Scientist: The target is a universal stress protein from Roseobacteraceae, and the binder is a nanobody. The site is awkward: a greasy patch made of methionine, leucine, phenylalanine and proline, with charged side chains around it and exposed backbone in the loops. A binder has to cover the grease without stranding charges or polar groups. Which side chains manage both?

Here is the target: MFKNILLPVDIEHPESWAKSLPMAVELAGTTGTLHLLGVVHDIGSAWVAQSLPRDFEATSLQMMKTRLKELAAQELPQDLSVKTHVGHGHIAERILMMADSVGADLIVIAALHSDDLRTLMVGSNSGKVVRHAKIPVLTVR

And here is the starting nanobody, our first template: QVQLQESGGGLVQAGGSLRLSCAASGSISSSLVMGWYRQAPGKQREFVAISLKDAQAFAGSVKGRFTISRDNAKNTVYLQMNSLEPEDTAVYYCNVLQKNVEYWGQGTQVTVSA

Here is the predicted structure of the unmutated complex.
Amino acid sequence: MFKNILLPVDIEHPESWAKSLPMAVELAGTTGTLHLLGVVHDIGSAWVAQSLPRDFEATSLQMMKTRLKELAAQELPQDLSVKTHVGHGHIAERILMMADSVGADLIVIAALHSDDLRTLMVGSNSGKVVRHAKIPVLTVR
Amino acid sequence: QVQLQESGGGLVQAGGSLRLSCAASGSISSSLVMGWYRQAPGKQREFVAISLKDAQAFAGSVKGRFTISRDNAKNTVYLQMNSLEPEDTAVYYCNVLQKNVEYWGQGTQVTVSA
Repeated sequence: MFKNILLPVDIEHPESWAKSLPMAVELAGTTGTLHLLGVVHDIGSAWVAQSLPRDFEATSLQMMKTRLKELAAQELPQDLSVKTHVGHGHIAERILMMADSVGADLIVIAALHSDDLRTLMVGSNSGKVVRHAKIPVLTVR
Repeated sequence: QVQLQESGGGLVQAGGSLRLSCAASGSISSSLVMGWYRQAPGKQREFVAISLKDAQAFAGSVKGRFTISRDNAKNTVYLQMNSLEPEDTAVYYCNVLQKNVEYWGQGTQVTVSA
């Protein structure tokens, strides 16, 4: 079965993990490790980025880390091996890089068929992850 | 305890198709992960495909050529293998995960000739 499962979550949208999280837990079993990943999106405008406090990125990463730990504590079995990760940048790229970094053998990612749902950060990147991943991707609808 | 019976293997020419089936029996729960692994001579067993509820995953080497489906009434998983290549030659094993216990079938040989 799988040893290291990467589960990207969009912490602002529970639908991005509501179905995928229980599936990832079941697939990890008693011997696997579940890796939660939250990605802080790049600020697209340089002049907007310059208007933010100097520590905005570091603060945003710390808030994401804290929220991921809270999610893990509230939603995951206590005896499950869980690690939390944060990244900053392009969503699909950071998912693929983190999968390599933790030695993942499966990515579990939410994917939605409707174009109206392409605005969800994790779901709208699932196609890119599937196309470029070197490991299996479980696409949850 | 779960028992698995694979069928559908055989000899096929490159470009051909085969359909494998694996029937699970015994103490089956509603939360059943079913999938396929394969092992070529002298190589490690490798992941092929998995099905959990309505979600599926495939190894990169078979993506786009293989599909997986389930008949929940029969507790049976199917692997439809299209556009077969000689590199797909292997013993194919059914794999089931239920309540953190893995079950393996005896395997079915698939041989793809040039």

Colleague: One caution first: the structures and the shifts in binding alike are computed, by a model that scores predicted interfaces, and nothing here is measured. In the starting model, the second CDR loop covers target residues M23, L27 and L138, while the third CDR loop sits near M1, G29 and T30. Framework residue F47 rests against F2 and P136.

Scientist: The first round makes two changes, F58Q in CDR2 and L97I in CDR3. What do the old residues do?

Colleague: F58 only grazes the target's P136, while L97 lies against M1. With both changes, predicted binding is greatly reduced, and the template stays as it was. The model finds no interface it trusts, so there are no new contacts to read. Glutamine gives up an aromatic ring and isoleucine reshapes a greasy contact, but the pair can't be pulled apart.

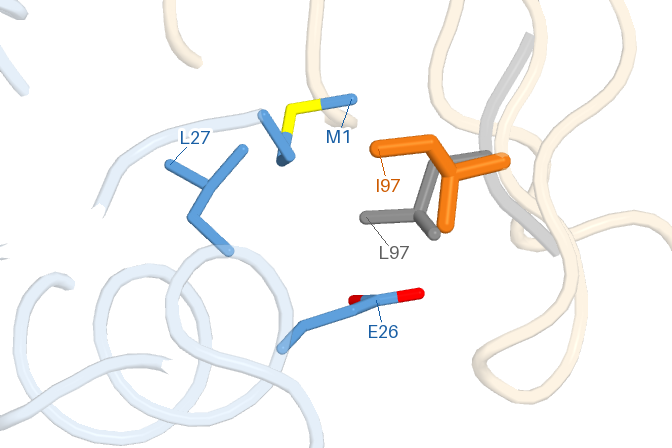
Close-up of L97I laid onto the earlier design's pose, with the old side chain gray, the new one orange and target residues M1, E26 and L27 blue. The close-ups each come from a single predicted structure, whose polar contacts are dashed; the description keeps to bonds found in a majority of the models.

Scientist: Next is L97N alone, still on the starting template. Can a polar side chain serve beside M1?

Colleague: The leucine's contact there is with M1, grease on grease. The asparagine version comes out behind in the prediction, so leucine stays. N97 still reaches M1, and L52 picks up a contact with target E26. The likely reason is polarity: an amide is a poorer partner for methionine than leucine is.

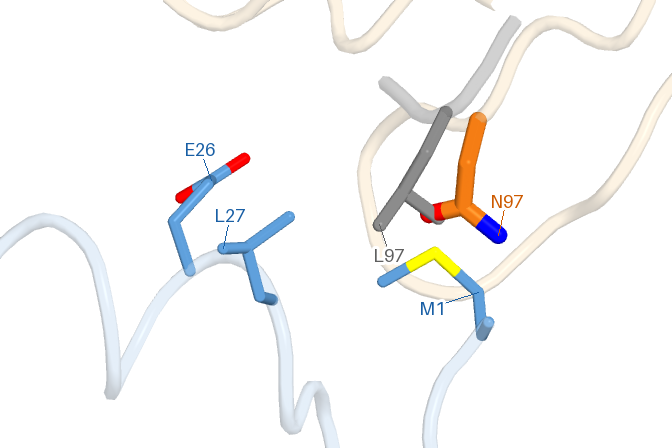
Close-up of L97N, with target residues M1, E26 and L27.

Scientist: K53E reverses a charge in CDR2. What is K53 touching?

Colleague: It lies against the target's M23. With glutamate there, the design is expected to be a stronger binder, so E53 joins the template. E53 keeps the M23 contact, while the hydrogen bond from E102's side chain to the backbone of M1 disappears from the model. Charge may explain the gain, since the target's K19 is in this neighborhood, though no direct E53 contact with it appears.

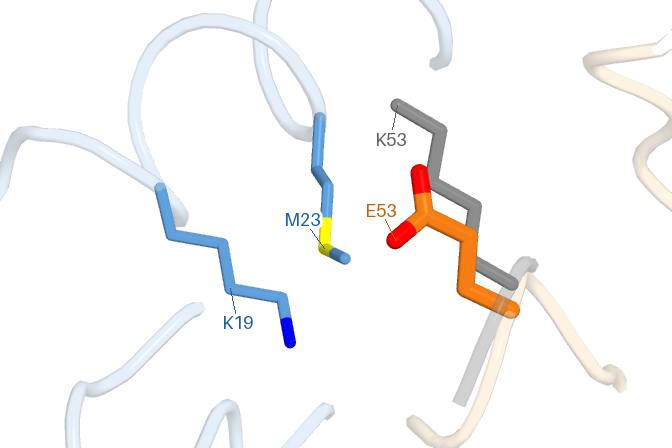
Close-up of K53E, with target residues K19 and M23.

Scientist: On the E53 template, the next round pairs L52I with L97G. One change is subtle, the other removes a whole side chain.

Colleague: L52 covers M23 and L27, and L97 covers M1. Together the changes are predicted to be very harmful, and the template holds. I52 touches M23, E26 and L138, G97 merely brushes E26, and the backbone of K99 gains a hydrogen bond to E26. Losing the leucine's greasy surface at 97 is a plausible cause, but this round alone can't assign the blame.

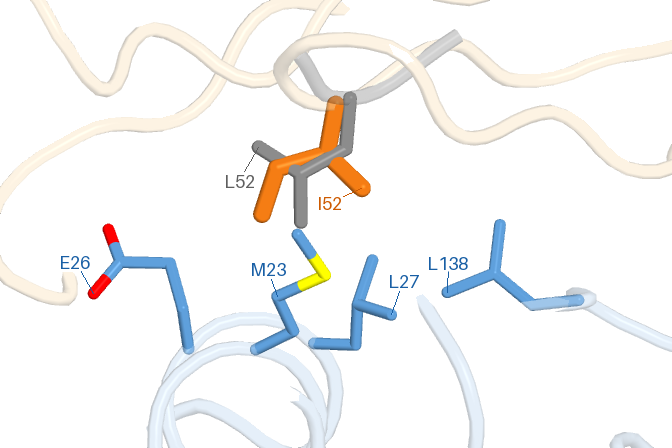
Close-up of L52I, with target residues M23, E26, L27 and L138.

Scientist: Now E53G and A55P, two changes to the CDR2 backbone's freedom as well as its side chains.

Colleague: E53 sits on M23; A55 nestles against M23, L138 and V140. Predicted binding is sharply reduced, so neither change is kept. No dependable interface emerges. Glycine loosens a loop and proline stiffens it, so the loop may no longer hold its shape, though which change matters more is unknown.

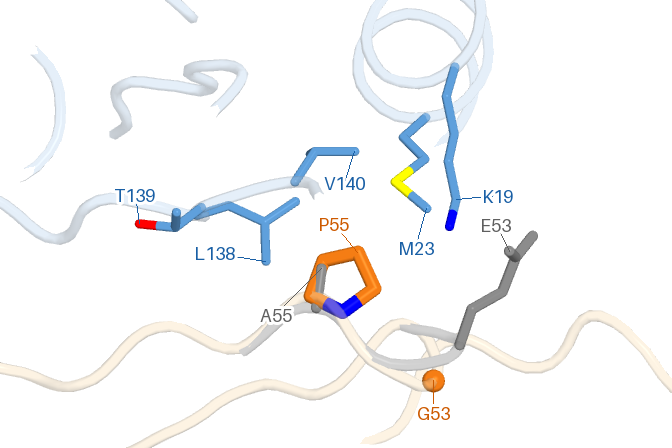
Close-up of E53G and A55P laid onto the earlier design's pose, with target residues K19, M23, L138, T139 and V140.

Scientist: S31E in CDR1 comes with D54Y in CDR2. What would they disturb?

Colleague: S31 has only a marginal contact with E26, but D54 forms a salt bridge with the target's K19. This pair is expected to be a far weaker binder, and the template is unchanged. The model offers no reliable pose for it. Charge is the natural suspect: E31 would put a negative group near the negative E26, and Y54 can't pair with K19 as an acid does.

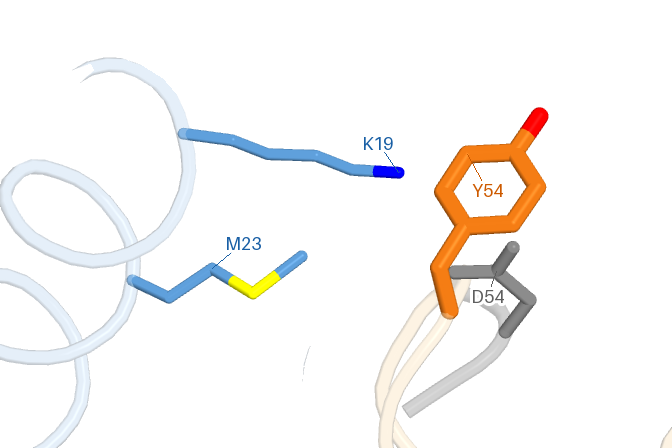
Close-up of D54Y laid onto the earlier design's pose, with target residues K19 and M23.

Scientist: Then A57H with N100L: a bulkier residue in CDR2 and a greasier one in CDR3.

Colleague: A57 is a small residue against L138, and N100 touches G29 and T30. The double change falls far behind in the prediction and is dropped. Again the interface can't be placed with confidence. Histidine may be too large where alanine fits, and leucine brings no polar group to the loop at G29 and T30; either could be responsible.

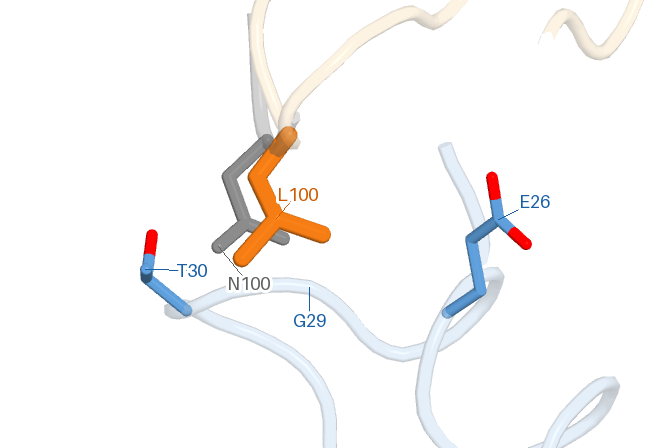
Close-up of N100L laid onto the earlier design's pose, with target residues E26, G29 and T30.

Scientist: Q56E is a single change in CDR2, adding a negative charge. Does the target notice?

Colleague: Q56 lies at the fringe, grazing V137, L138 and T139. Predicted binding is unchanged, and the template keeps its glutamine. E56 grazes the same three residues, and E102's side chain regains its hydrogen bond to the backbone of M1. With so light a contact, the added charge probably has little to act on.

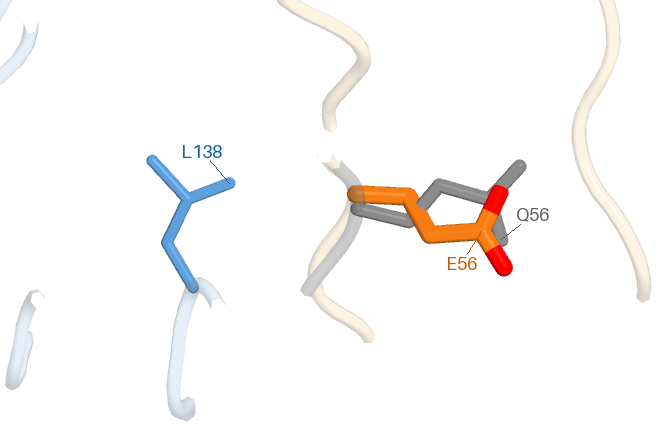
Close-up of Q56E, with target residue L138.

Scientist: V33I in CDR1 and L97I in CDR3 both keep the side chains greasy. Is greasy enough?

Colleague: V33 packs against E26 and L27, and L97 against M1. The pair is predicted to be severely harmful, so both old residues remain. No trustworthy pose comes back. Polarity has hardly changed, so size and shape are the likelier issue, but the contacts don't settle it.

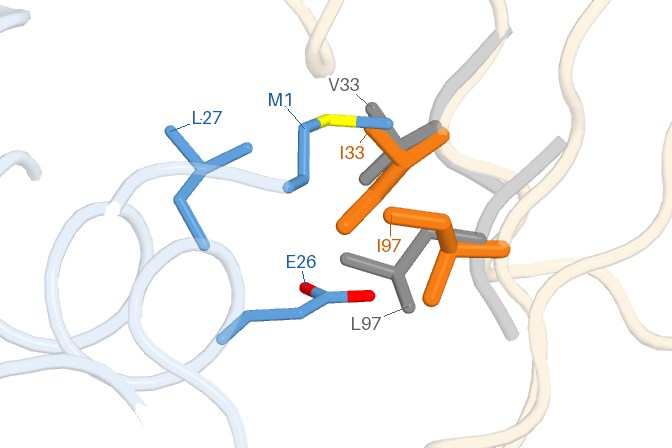
Close-up of V33I and L97I laid onto the earlier design's pose, with target residues M1, E26 and L27.

Scientist: L97G now comes by itself, on the same E53 template. That should isolate the glycine.

Colleague: It does. The leucine's contact with M1 is what's at stake, and without it predicted binding is reduced by a wide margin. The template stands. G97 only skims M1 and E26, although the K99 backbone again hydrogen-bonds to E26. In this template, the missing greasy side chain is the probable cause.

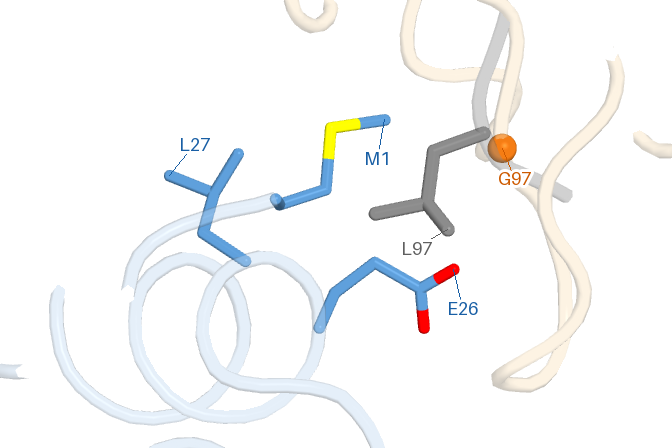
Close-up of L97G, with target residues M1, E26 and L27.

Scientist: F58Y and N100R come together. One adds a hydroxyl to a ring, the other a long positive side chain.

Colleague: F58 barely meets P136, and N100 rests on G29 and T30. The pair comes out ahead in the prediction, so the template now carries E53, Y58 and R100. Y58 still barely meets P136. R100 forms a salt bridge with the target's D79, its side chain hydrogen-bonds to the backbone of G29, its own backbone hydrogen-bonds to E26, and it packs on V25, E26 and G29.

Nearby, Y37 reaches M1, L97 reaches L27 and the K99 backbone bonds to E26, while A55 loses V140. Arginine's charge and reach are the likely source of the gain, but Y58 was never tested apart from it.

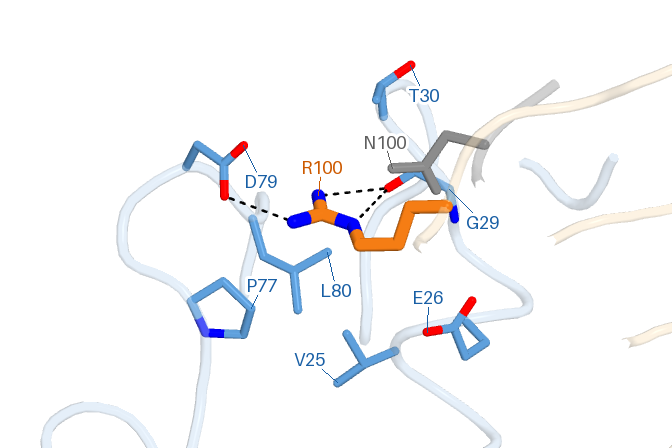
Close-up of N100R, with target residues V25, E26, G29, T30, P77, D79 and L80.

Scientist: On that new template, I50H joins L52V. Both sit in the greasy middle of CDR2.

Colleague: I50 covers F2 and L27; L52 covers M23 and L27. The combination is expected to be a much weaker binder, and it isn't carried forward. The model can't place it reliably. Histidine is more polar than isoleucine and valine is smaller than leucine, so greasy contact is probably lost, in shares we can't divide.

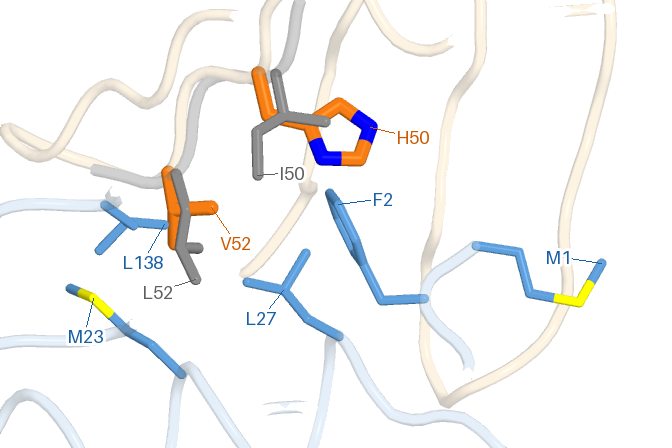
Close-up of I50H and L52V, with target residues M1, F2, M23, L27 and L138.

Scientist: I50L with E102I: one greasy swap, and one acid removed.

Colleague: I50 holds F2 and L27. E102 packs on M1 and hydrogen-bonds through its side chain to M1's backbone. Even so, the prediction is level with the template, which is retained. L50 keeps F2 but not L27, I102 still packs on M1, and L97 gains E26. The greasy contact with M1 may make up for the lost hydrogen bond.

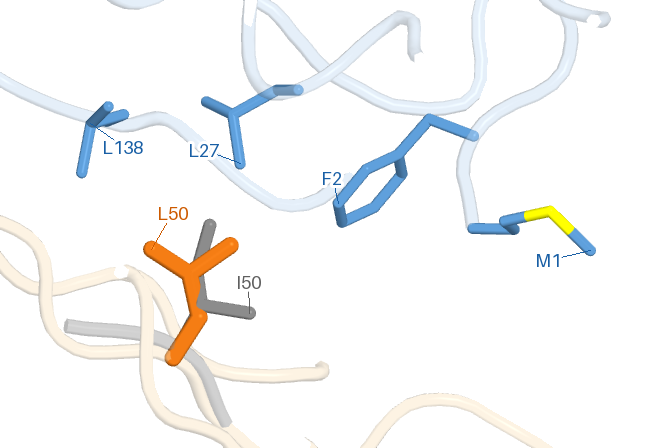
Close-up of I50L, with target residues M1, F2, L27 and L138.

Scientist: I50P is next, again alongside L52V. What does proline do at 50?

Colleague: The contacts at risk are the same: F2 and L27 from I50, M23 and L27 from L52. Predicted binding drops steeply, and the template is kept. No confident interface forms. Proline restricts the backbone and fills less space than isoleucine, which could hurt, but V52 is present here too and shares the suspicion.

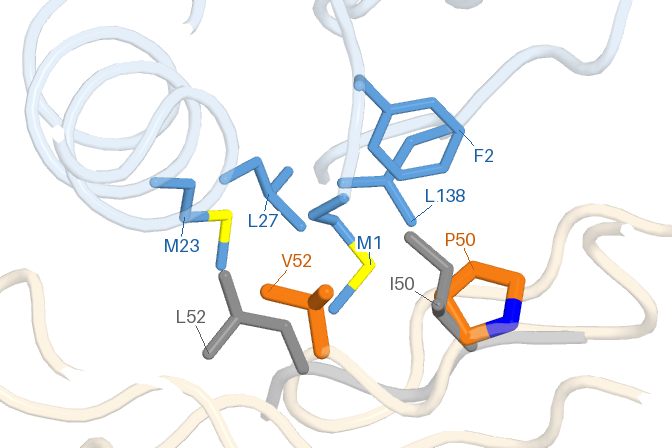
Close-up of I50P and L52V laid onto the earlier design's pose, with target residues M1, F2, M23, L27 and L138.

Scientist: Q56N shortens that fringe residue by one carbon. Any effect?

Colleague: Q56 still just grazes V137, L138 and T139. The change is predicted to be harmless, neither gain nor loss, so glutamine remains. N56 grazes the same residues. A side chain this lightly engaged probably has little to lose by being shorter.

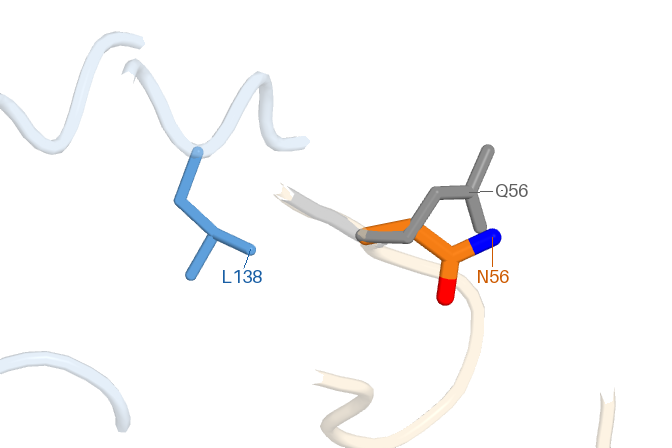
Close-up of Q56N, with target residue L138.

Scientist: I50L returns, this time with Y58H.

Colleague: I50 touches F2 and L27, and Y58 has its slight contact with P136. Predicted binding is unchanged, and the template stays put. L50 holds both F2 and L27, and H58 grazes P136 as before. Leucine and isoleucine are similarly greasy, which fits the tie.

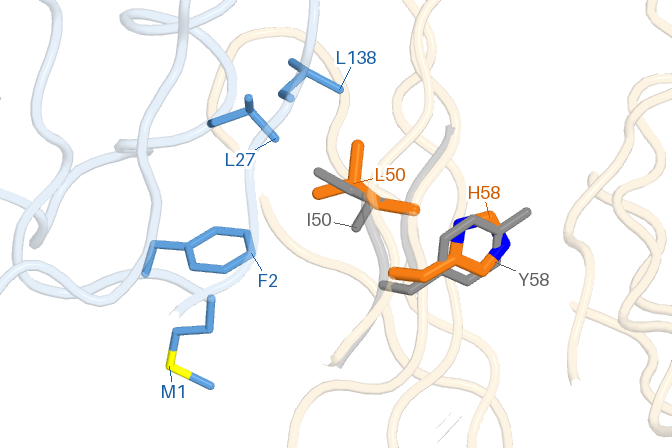
Close-up of I50L and Y58H, with target residues M1, F2, L27 and L138.

Scientist: L52I and L97G come back as a pair, now on the template with Y58 and R100. Does the background matter?

Colleague: Here L52 covers M23 and L27, and L97 covers M1 and L27. This time the pair is predicted to be helpful, and both changes enter the template. I52 touches M23, L27 and L138, while G97 only skims M1. V33 loses L27 and Y37 loses its packing on M1.

The same pair did badly before Y58 and R100 arrived. Perhaps R100's anchoring makes the leucine at 97 less necessary, but the contacts don't prove it.

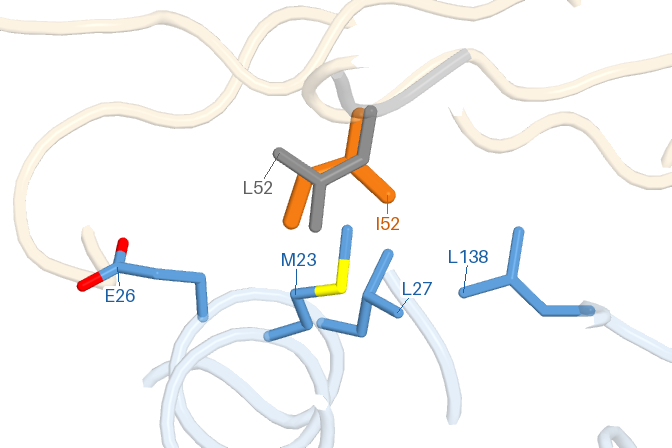
Close-up of L52I, with target residues M23, E26, L27 and L138.

Scientist: So which design is the overall best, and how does it compare with the start?

Colleague: It is the template as it now stands, with E53, Y58, R100, I52 and G97. It is predicted to bind far better than the starting design, and its modelled interface is confident. Its sequence is: QVQLQESGGGLVQAGGSLRLSCAASGSISSSLVMGWYRQAPGKQREFVAISIEDAQAYAGSVKGRFTISRDNAKNTVYLQMNSLEPEDTAVYYCNVGQKRVEYWGQGTQVTVSA

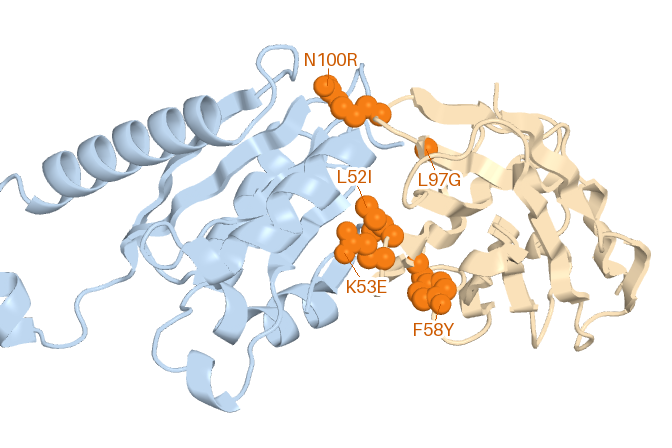
The whole final complex, with the target pale blue, the binder pale orange and the side chains that differ from the start shown as orange spheres.

Scientist: What does this target want from a binder, then?

Colleague: The predictions favor a greasy CDR2 center. Position 50 accepts isoleucine or leucine against F2 and L27; position 52 works as leucine or isoleucine against M23 and L27. Histidine or proline at 50 fared badly, but always with valine at 52, so the fault is shared. Small alanines at 55 and 57 suit L138; proline and histidine there failed only in pairs.

Around that center, charge should match. Glutamate at 53 beats lysine on its own evidence, and D54 is worth keeping for its salt bridge with K19. Arginine at 100 is the best-supported choice near D79 and G29, with the caveat that it arrived with Y58.

Position 97 depends on its surroundings. Leucine beats asparagine in the starting design and glycine in the E53 template, yet glycine is accepted alongside I52 once R100 and Y58 are present. Isoleucine there failed twice, each time with a partner change. Positions 56 and 58 touch the target lightly: 56 tolerates glutamate or asparagine, and 58 tolerates histidine, at least beside L50.

So the predictions favor covering the grease, pairing the charges at K19 and D79, and retesting a rejected change when its neighbors change.